# Fitting a nanobody to a bacterial phosphotransferase

A surface that mixes exposed hydrophobic side chains with glutamates poses a double problem: a partner must cover the nonpolar patches without leaving the neighbouring charges buried and unpaired. The site considered here, spread over helices and loops of a bacterial phosphotransferase, was of this kind, and the binder was a nanobody. All structures and binding effects were computed, not measured.

Target sequence: MIMQENANVHAPDRCIFLVTGIMASGKSTVAQLLAEKLNRGVHLRGDSFRRMIVNGREEYMPEPSEEAIRQLWLRYKITASTADTFFEEGFNVVVQDVVIGPFLGEFVEMIQNRPLYVVVLTPNEKAVEEREASRPKTGYGAWTISHLNKILQTETPKLGMWIDSSEQTPQETVEEILLSVKKPEFGKIPNSGNQIV

Starting nanobody: QVQLQESGGGLVQAGGSLRLSCAASGSGARFSIMGWYRQAPGKEREFVATIGFAGFTEYADSVKGRFTISRDNAKNTVYLQMNSLKPEDTAVYYCAVRLLGVLSLSGPNQYWGQGTQVTVSS

Here is the predicted structure of the unmutated complex.
């Protein structure tokens, strides 16, 4: 009884979500809670594919090598393909990764199935700083919150819904996502066009 | 590092069509966003259209429905098909390449071609 009531509140029939934003923006918690509200929900963490490279891994840094760029592209490509595979098998998929700047548009083109909803979390820098300070942290030192936020705000295509979650609980953020996808004016991510010849 | 060669400009009557091409060569050009900007005399350079390596496109409102951007990744070449041309489309058109791997704000992350003239007569 309770599971059925929880599963039916404002849930889409079948879809793929992308939950993105800068580091410490709350993506993981929001993505998990959202997936738990979907029938046959999957929380797909794109960072998992980066960690599968156990030798020869090159991290994406502010001044990345060509190999680091190749590996980031590979991670997005595998993540998108995995999301499509789960969707085609009847699952609802919530993809979580840091996909900002020009990569956001590229990533949505890699996902073939629709509907696709993009959610960009934009808590203010104070909220991000407080959350980052409470986390254990490794390998983050070349990036700053201000730098990533500037890339997000100035270089990222305005796709999907952009949610200022500064004053929200994760549950409130998920409820806003679910309500917004039902609105007739909600911007749909178009089908993947093949402008590549 | 990145070299750009535009072609396809010229003189055309209003209502006509032109196709611009731009081939990119050099280090880092593969994983890039390629596009077109234009500059009319006495005006600032303005955005026209871009296409990324995976095919994500953006267009200026003034050209939507009339211009189509496409890309051949094997040749590292971007194309702009311009239909239903108007006299206000007259400008020097510049090919631009932005490297996807440069999310840093340090140094140049966008390269420009020399430009090709498009003139639309009434």
């Amino acid at each position: 009884m309770i599971m059925q009531e929880n599963a039916n509140v404002h849930a889409p029939d079948r879809c793929i979500f992308l939950v993105t934003g800068i580091m410490a923006s709350g993506k993981s918690t929001v993505a998990q809670l959202l997936a738990e509200k979907l029938n046959r929900g999957v929380h797909l963490r794109g960072d998992s594919f980066r960690r599968m490279i156990v030798n020869g891994r090159e991290e994406y840094m502010p001044e990345p090598s060509e190999e680091a760029i190749r590996q980031l592209w590979l991670r997005y490509k595998i993540t998108a393909s995995t999301a499509d595979t789960f969707f085609e098998e009847g699952f609802n998929v919530v993809v979580q990764d840091v996909v900002i700047g020009p990569f956001l548009g590229e990533f949505v083109e890699m996902i073939q199935n629709r509907p696709l909803y993009v959610v960009v979390l934009t808590p203010n820098e104070k909220a991000v700083e407080e959350r980052e300070a409470s986390r254990p942290k490794t390998g983050y030192g070349a990036w700053t919150i201000s730098h990533l936020n500037k890339i997000l705000q100035t270089e990222t295509p305005k796709l999907g819904m952009w949610i200022d979650s500064s004053e929200q609980t994760p549950q409130e953020t998920v409820e806003e996502i679910l309500l917004s996808v039902k609105k007739p004016e909600f911007g749909k991510i178009p089908n993947s066009g093949n402008q590549i010849v | 590092q990145v070299q750009l060669q535009e072609s396809g400009g010229g003189l055309v009557q209003a209502g006509g069509s032109l196709r611009l091409s731009c081939a990119a060569s050099g280090s880092g050009a593969r994983f890039s966003i390629m596009g077109w900007y234009r500059q009319a005399p006495g005006k600032e350079r303005e955005f026209v259209a871009t296409i990324g390596f995976a095919g994500f496109t953006e267009y200026a409102d003034s050209v939507k429905g009339r211009f189509t951007i496409s890309r051949d990744n094997a040749k590292n070449t971007v194309y702009l098909q311009m239909n239903s041309l108007k006299p206000e489309d007259t400008a020097v058109y510049y090919c631009a390449v932005r490297l996807l791997g440069v999310l840093s704000l340090s140094g140049p992350n966008q390269y420009w071609g020399q430009g090709t003239q498009v003139t639309v007569s009434s």

Residues are numbered sequentially along each chain, not by an antibody scheme. At the start, the nanobody's CDR1 lay against the target's Ile69 and Trp73, CDR2 against the helix carrying Glu106, and CDR3 against Pro102 and its surroundings. Framework Arg71 paired backbone to backbone with the target's Gln195 and Val197. Each round mutated the current lead, initially the starting nanobody, and was compared with it.

## Round 1

Gly52Ser/Ala54Ile, both in CDR2, was predicted to be very harmful. Gly52 had grazed the target's Glu106 and Ile196. Ala54 had nestled among the target's Trp73, Glu106 and Met110, with a backbone hydrogen bond to Glu106. The variant had no reliable pose, perhaps because larger side chains crowded this close approach, and it was dropped.

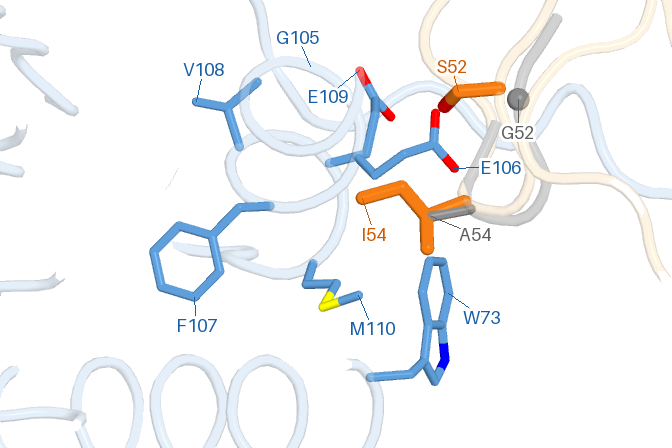
Gly52Ser/Ala54Ile is overlaid on the lead's pose near the target's Trp73, Glu106 and Met110, with old side chains gray, new ones orange and target residues blue. Only one of the repeated predictions is pictured each time, with dashes for its possible hydrogen bonds; a bond that most other predictions lack is treated as absent in the text.

## Round 2

The CDR2 pair Gly55Ala/Glu58His was expected to hurt badly. Gly55 had lightly touched the target's Glu106, Glu109 and Ile196, while Glu58 had no steady partner. No dependable pose emerged, and the lead stood. Glycine permits backbone turns that other residues resist, which might explain the result, although the contacts alone did not.

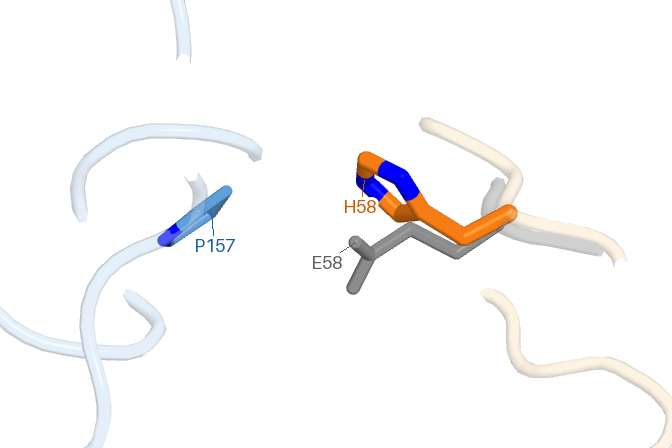
Glu58His is overlaid on the lead's pose beside the target's Pro157.

## Round 3

In CDR3, Arg98Tyr/Ser104Met was predicted to do great harm. Arg98 had formed a salt bridge with the target's Glu155, whereas Ser104 had only brushed the target's His147. Neutral tyrosine could not replace that charge pair, a plausible reason why the variant could not be placed with confidence. It was discarded.

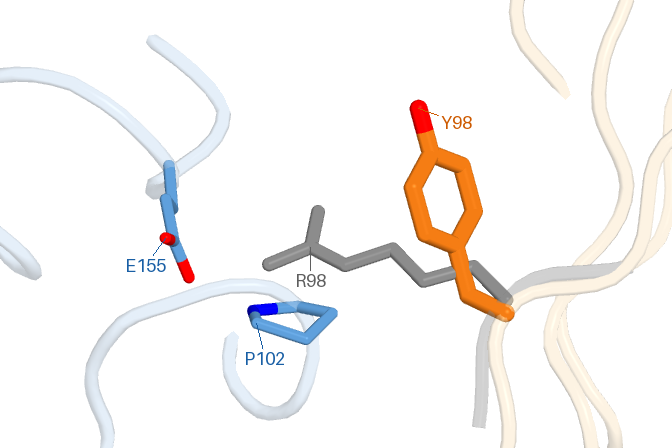
Arg98Tyr is overlaid on the lead's pose with the target's Pro102 and Glu155.

## Round 4

Gly55Leu/Phe56Asp was expected to hurt severely. In CDR2, next to the lightly engaged Gly55, Phe56 had spread its ring across the target's Gly105, Glu106, Glu109, Pro157 and Leu159. Aspartate offered little nonpolar surface and would probably have been repelled by the two glutamates. The model found no trustworthy pose, and neither mutation was kept.

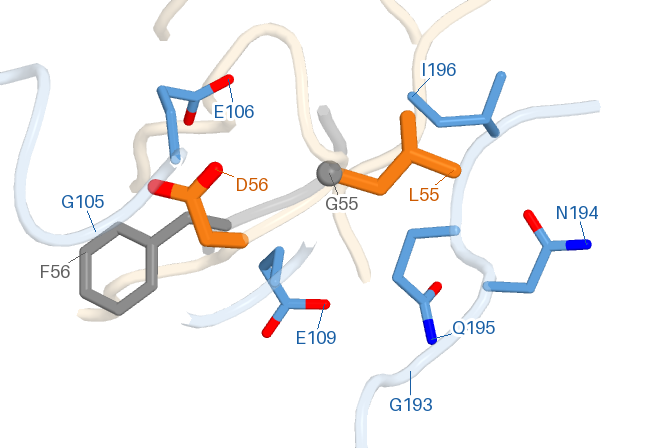
Gly55Leu/Phe56Asp is overlaid on the lead's pose near the target's Gly105, Glu106, Glu109 and Ile196.

## Round 5

Phe31Tyr/Val102His was predicted to be helpful, and it became the current lead. In CDR1, Tyr31 kept phenylalanine's packing against the target's Ile69 and Trp73. In CDR3, Val102 had scarcely reached the target's Tyr60, but His102 rested on the target's Pro64. Rings often stack well on proline, and this may have outweighed the nanobody's Leu100 losing touch with the target's Phe103. Either mutation could have supplied the gain.

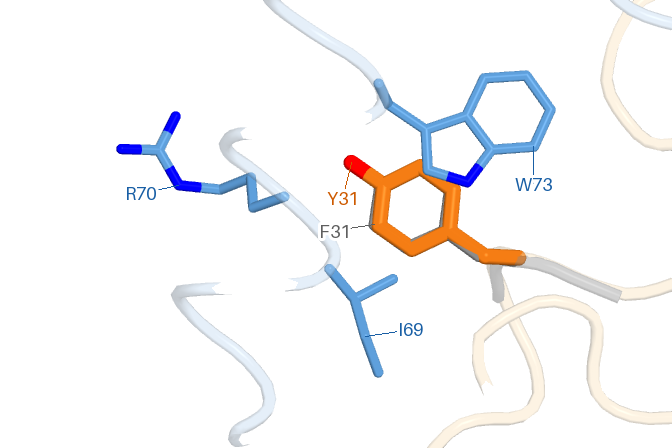
Phe31Tyr is shown with the target's Ile69, Arg70 and Trp73.

## Round 6

Phe53Arg/Phe56Tyr, in CDR2, was expected to help and was carried forward. Arg53 preserved the packing on the target's Trp73 and the backbone hydrogen bond to the target's Glu106. Tyr56 covered the same patch as Phe56, though without the backbone bond to Glu106 that Phe56 had by then formed.

Elsewhere, the nanobody's Leu100 regained the target's Phe103, while its Leu103 lost that residue and its Asn73 lost the target's Ile196. These exchanges did not clearly explain the gain. Arginine can lie flat on tryptophan, and its charge may have suited the acidic neighbourhood.

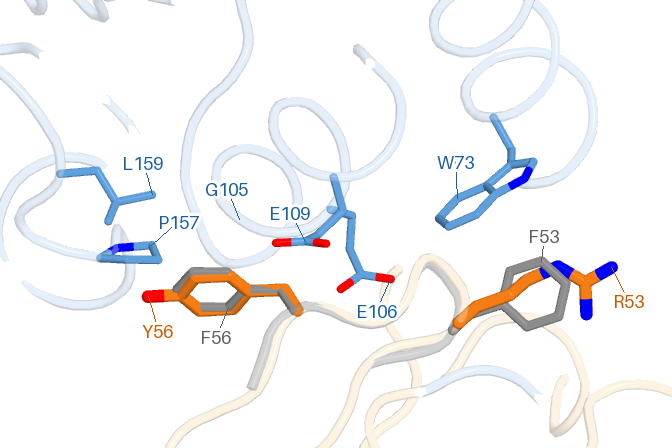
Phe53Arg/Phe56Tyr is shown with the target's Trp73, Glu106, Glu109, Pro157 and Leu159.

## Round 7

For Arg98Tyr/Gly101Arg in CDR3, the prediction was strongly harmful. Gly101 had skimmed the target's Tyr60, Pro62, Pro64 and Ile69, and Arg98 had held the target's Glu155. The variant had no convincing pose and was set aside. It shared Arg98Tyr with round 3, which cast suspicion on the missing salt bridge.

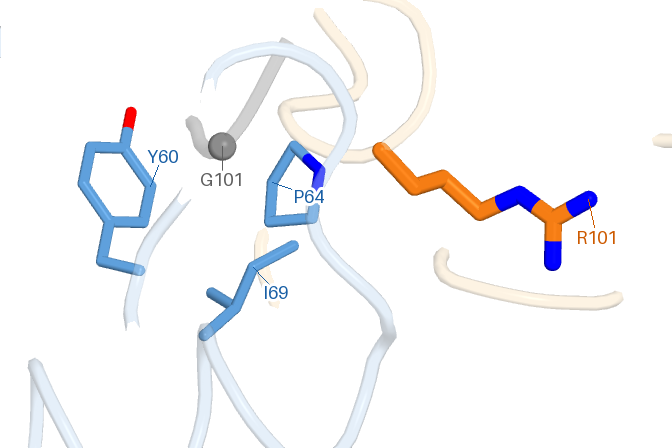
Gly101Arg is overlaid on the lead's pose near the target's Tyr60, Pro64 and Ile69.

## Round 8

Arg98Pro/Gly101Asn was expected to hurt greatly. The nanobody shifted, and Pro98 lay against the target's Pro102 in place of the salt bridge to Glu155. Asn101 only grazed the target's Ile69. Although the nanobody's Leu103 recovered the target's Phe103, nonpolar contact apparently could not make up for the charge pair. The lead was unchanged.

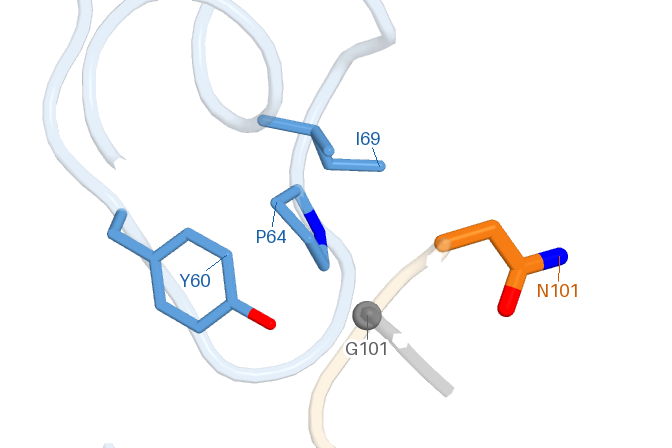
Gly101Asn is shown with the target's Tyr60, Pro64 and Ile69.

## Round 9

Gly55Tyr/Leu100Lys/Leu103Trp was predicted to be highly harmful. Leu103 had touched the target's Pro102 and Ile151. Trp103 reached much further, among the target's Tyr60, Val98, Ile100, Phe103, Trp143 and Ile151, and made hydrogen bonds to Tyr60 and Ile100. Tyr55 settled against the target's Asn194 and Ile196.

However, Lys100 found no steady partner where leucine had covered the target's Trp73, Pro102 and Phe103, a patch probably ill suited to a charged amine. The nanobody's Ile51, Thr57 and Arg71 also let go of the target's Gln195. One well-filled pocket did not appear to offset these losses, and the variant was dropped.

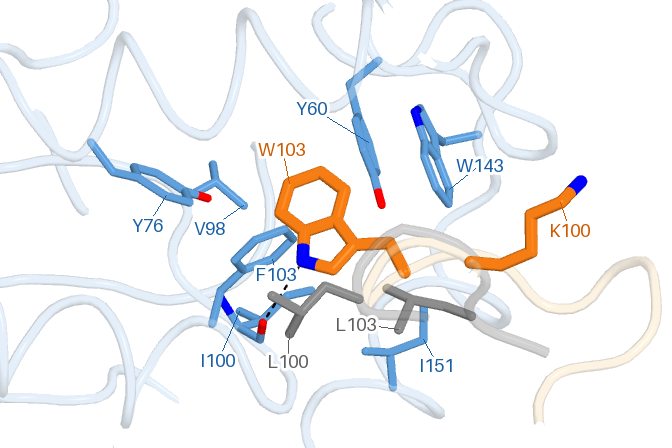
Leu100Lys/Leu103Trp is shown with the target's Tyr60, Ile100, Phe103, Trp143 and Ile151.

## Round 10

Ser27Thr/Gly28Tyr, in CDR1, was predicted to be harmless but no real improvement, so the lead stayed. Both original residues had just reached the target's Glu66, as Thr27 still did. Tyr28 lay along the target's Ser65, Glu66 and Ile69 and hydrogen-bonded to the backbone of Pro64. The nanobody's Ser104 and Leu105 also gained contacts, with the target's Glu155 and Ile151 respectively. Why these additions brought no benefit was unclear.

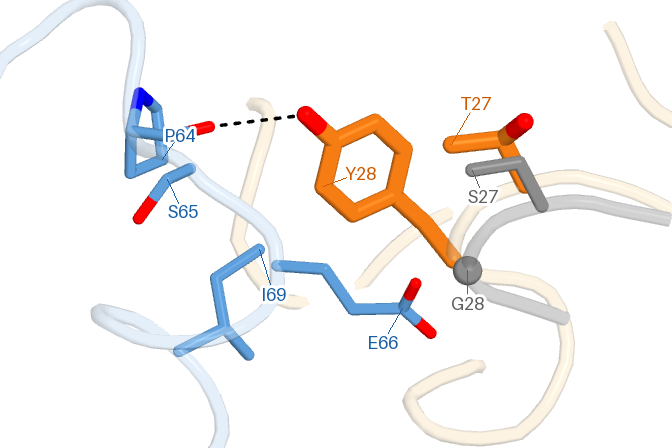
Ser27Thr/Gly28Tyr is shown with the target's Pro64, Ser65, Glu66 and Ile69.

## Round 11

Ile51Phe/Tyr56Trp/Leu100Met was expected to hurt considerably. In a shifted pose, Phe51 lost isoleucine's contact with the target's Gln195. Trp56 hydrogen-bonded to the target's Glu106 and touched Glu109 and Gly193, but left Pro157 and Leu159. Met100 held the target's Pro102 and reached Glu106 while giving up Trp73 and Phe103.

CDR1 gained hydrogen bonds to the target's Glu66, but the nanobody's Ala54 no longer pressed against the target's Trp73 and Glu106. Shape seemed to matter as much as hydrophobicity, and the variant was not retained.

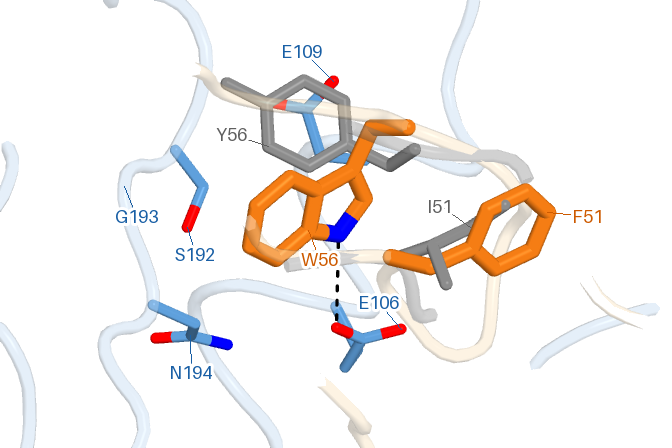
Ile51Phe/Tyr56Trp is shown with the target's Glu106, Glu109 and Gly193, with the old binder overlaid on the new pose.

## Round 12

The prediction for Gly55Asn/Tyr56Asn was very harmful. Asn55 made no lasting contact, and Asn56 only brushed the target's Glu109 and Asn194, probably because a small amide could not cover the tyrosine's patch. The pose moved, and despite some new contacts elsewhere, the nanobody's Arg53 lost its backbone bond to the target's Glu106. The lead remained in place.

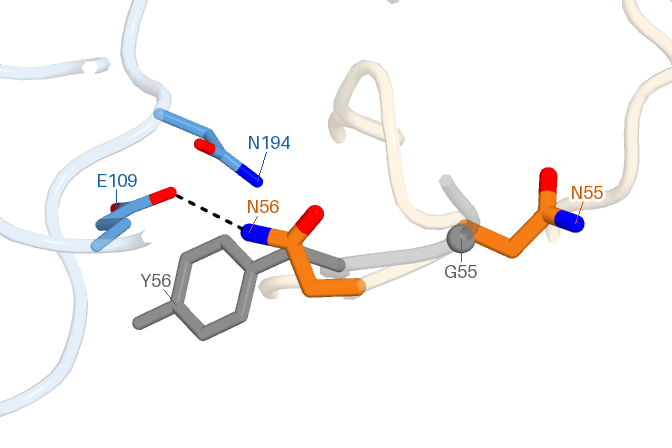
Gly55Asn/Tyr56Asn is shown with the target's Glu109 and Asn194, with the old binder overlaid on the new pose.

## Round 13

Tyr56Ser/Gly101Ser was expected to hurt a great deal. Ser56 exchanged the ring's broad packing for a hydrogen bond to the target's Asn194. Ser101 went beyond glycine's light contacts, touching the target's Ile69 and making a backbone bond to Tyr60. The pose shifted, and the nanobody's Leu100 left the target's Pro102. Polar bonds seemed a poor substitute for the ring, and both serines were abandoned.

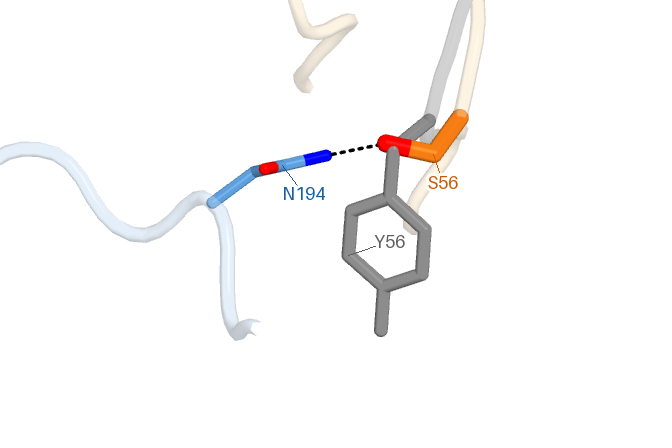
Tyr56Ser is shown with the target's Asn194, with the old binder overlaid on the new pose.

## Round 14

Ser27Asp/Tyr31Leu/Arg53Lys was predicted to be severely harmful and was not adopted. No reliable pose was found. Asp27 would have brought a negative charge near the target's Glu66, and Leu31 removed the ring lying on the target's Ile69, Arg70 and Trp73. Lys53 kept arginine's charge but lacked its flat surface for the target's Trp73. Any of these could have been responsible.

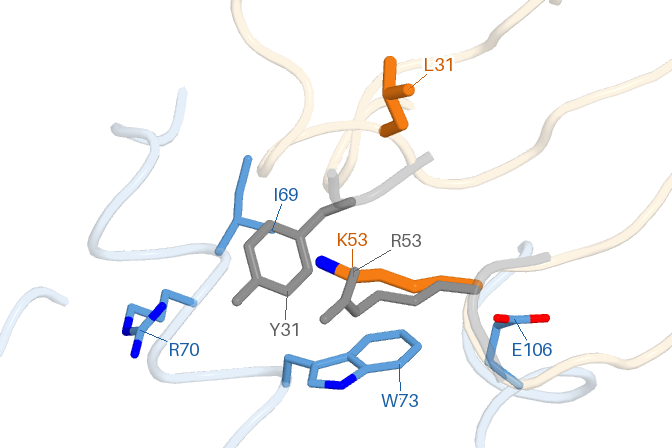
Tyr31Leu/Arg53Lys is overlaid on the lead's pose near the target's Ile69, Arg70, Trp73 and Glu106.

## Round 15

Gly101Arg/Leu103Ile/Leu105Ile, all in CDR3, was expected to help, and it became the current lead. Arg101 replaced glycine's glancing contacts with packing on the target's Ile69 and a hydrogen bond to the backbone of Pro64. Ile103 kept the target's Pro102 and traded Ile151 for Glu155. Ile105 moved from the target's His147 and Lys150 to Glu63.

The nanobody's Ser27 and Gly28 gained hydrogen bonds to the target's Glu66, and Tyr56 gained a backbone bond to the target's Glu106. The benefit could not be assigned to one mutation, but the tolerance of Arg101 here further implicated Arg98Tyr in round 7.

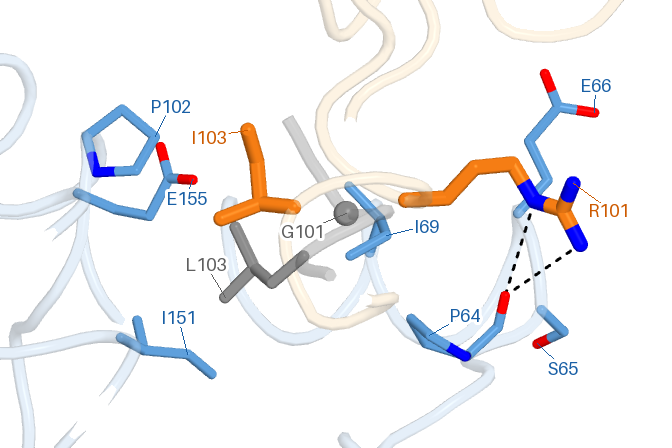
Gly101Arg/Leu103Ile is shown with the target's Pro64, Ile69, Pro102, Ile151 and Glu155.

## Round 16

Tyr31Trp/Ile33Val/Ser104Arg was predicted to do substantial harm. Trp31 kept tyrosine's contacts and added packing and a hydrogen bond with the target's Glu66, while the shorter Val33 loosened CDR1's hold on the target's Pro102.

In the lead, Ser104 had come to sit against the target's Pro62 and Trp143, hydrogen-bonding to Pro62 and His147. Arg104, perhaps too large for that niche, only grazed the target's Glu63. The nanobody's Ser27, Gly28 and Arg101 all lost their new hydrogen bonds, and the variant was dropped.

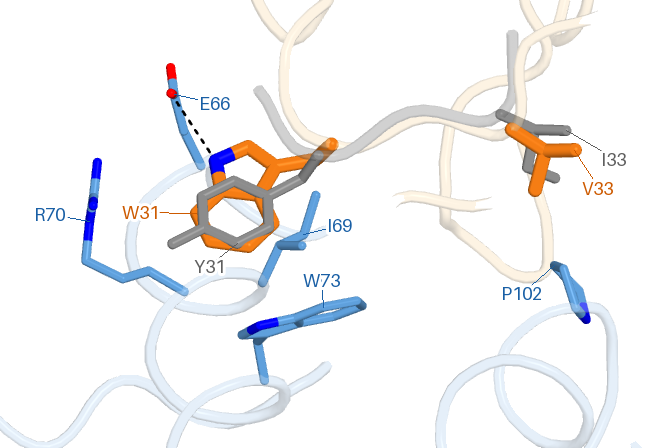
Tyr31Trp/Ile33Val is shown with the target's Glu66, Ile69, Arg70, Trp73 and Pro102.

## Round 17

Leu100Pro/Ser104Thr, in CDR3, was expected to hurt heavily. Pro100 merely brushed the target's Tyr60 and Phe103, giving up leucine's packing on Trp73, Pro102 and Phe103. Thr104 lost serine's hydrogen bonds and only skimmed the target's Glu63 and His147. The nanobody's Tyr56 and Arg101 lost hydrogen bonds too. Proline's rigidity and threonine's branching may have reshaped the loop, and the lead stood.

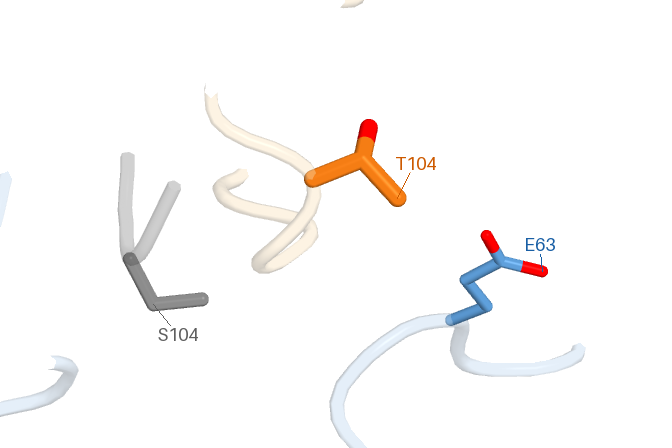
Ser104Thr is shown with the target's Glu63, with the old binder overlaid on the new pose.

## What the predictions favored

The best design was the lead from round 15, carrying Phe31Tyr/Phe53Arg/Phe56Tyr/Gly101Arg/Val102His/Leu103Ile/Leu105Ile. It was predicted to be far better than the start, with a confidently modelled interface.

Final nanobody: QVQLQESGGGLVQAGGSLRLSCAASGSGARYSIMGWYRQAPGKEREFVATIGRAGYTEYADSVKGRFTISRDNAKNTVYLQMNSLKPEDTAVYYCAVRLLRHISISGPNQYWGQGTQVTVSS

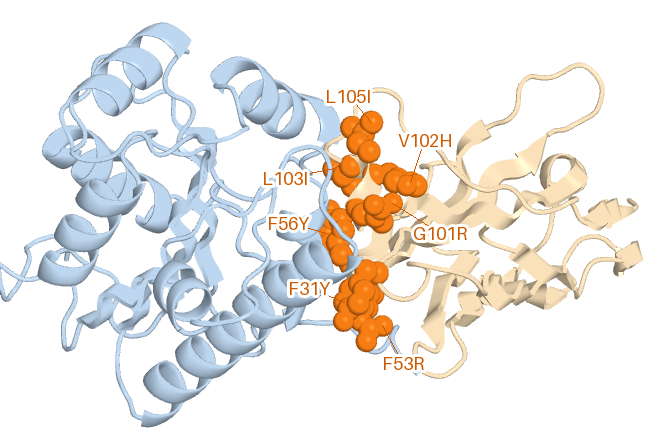
The final complex is shown with the target pale blue, the nanobody pale orange and the side chains that differ from the start as orange spheres.

Because mutations always came in groups, the preferences at single positions remained inferences. The predictions favored a nonpolar core on the nanobody: tyrosine at 31 against the target's Ile69 and Trp73, leucine at 100 over Trp73, Pro102 and Phe103, and tyrosine or phenylalanine at 56 reaching Pro157 and Leu159. Isoleucines at binder positions 33 and 103 flanked the target's Pro102.

Arginine was favored at binder position 98 for the salt bridge to the target's Glu155. It also featured in improved designs at 53, on the target's Trp73, and at 101, beside the target's Pro64 and Ile69. Small residues were preferred where the chains came close, namely the nanobody's Gly52, Ala54, Gly55 and Ser104.

The predictions argued against removing the charge at binder position 98, replacing Gly55 or Leu100, enlarging Ser104, or putting a small polar residue or tryptophan at 56. They favored additions that left the core packing, the salt bridge and the framework's backbone pairing with the target's Gln195 and Val197 intact.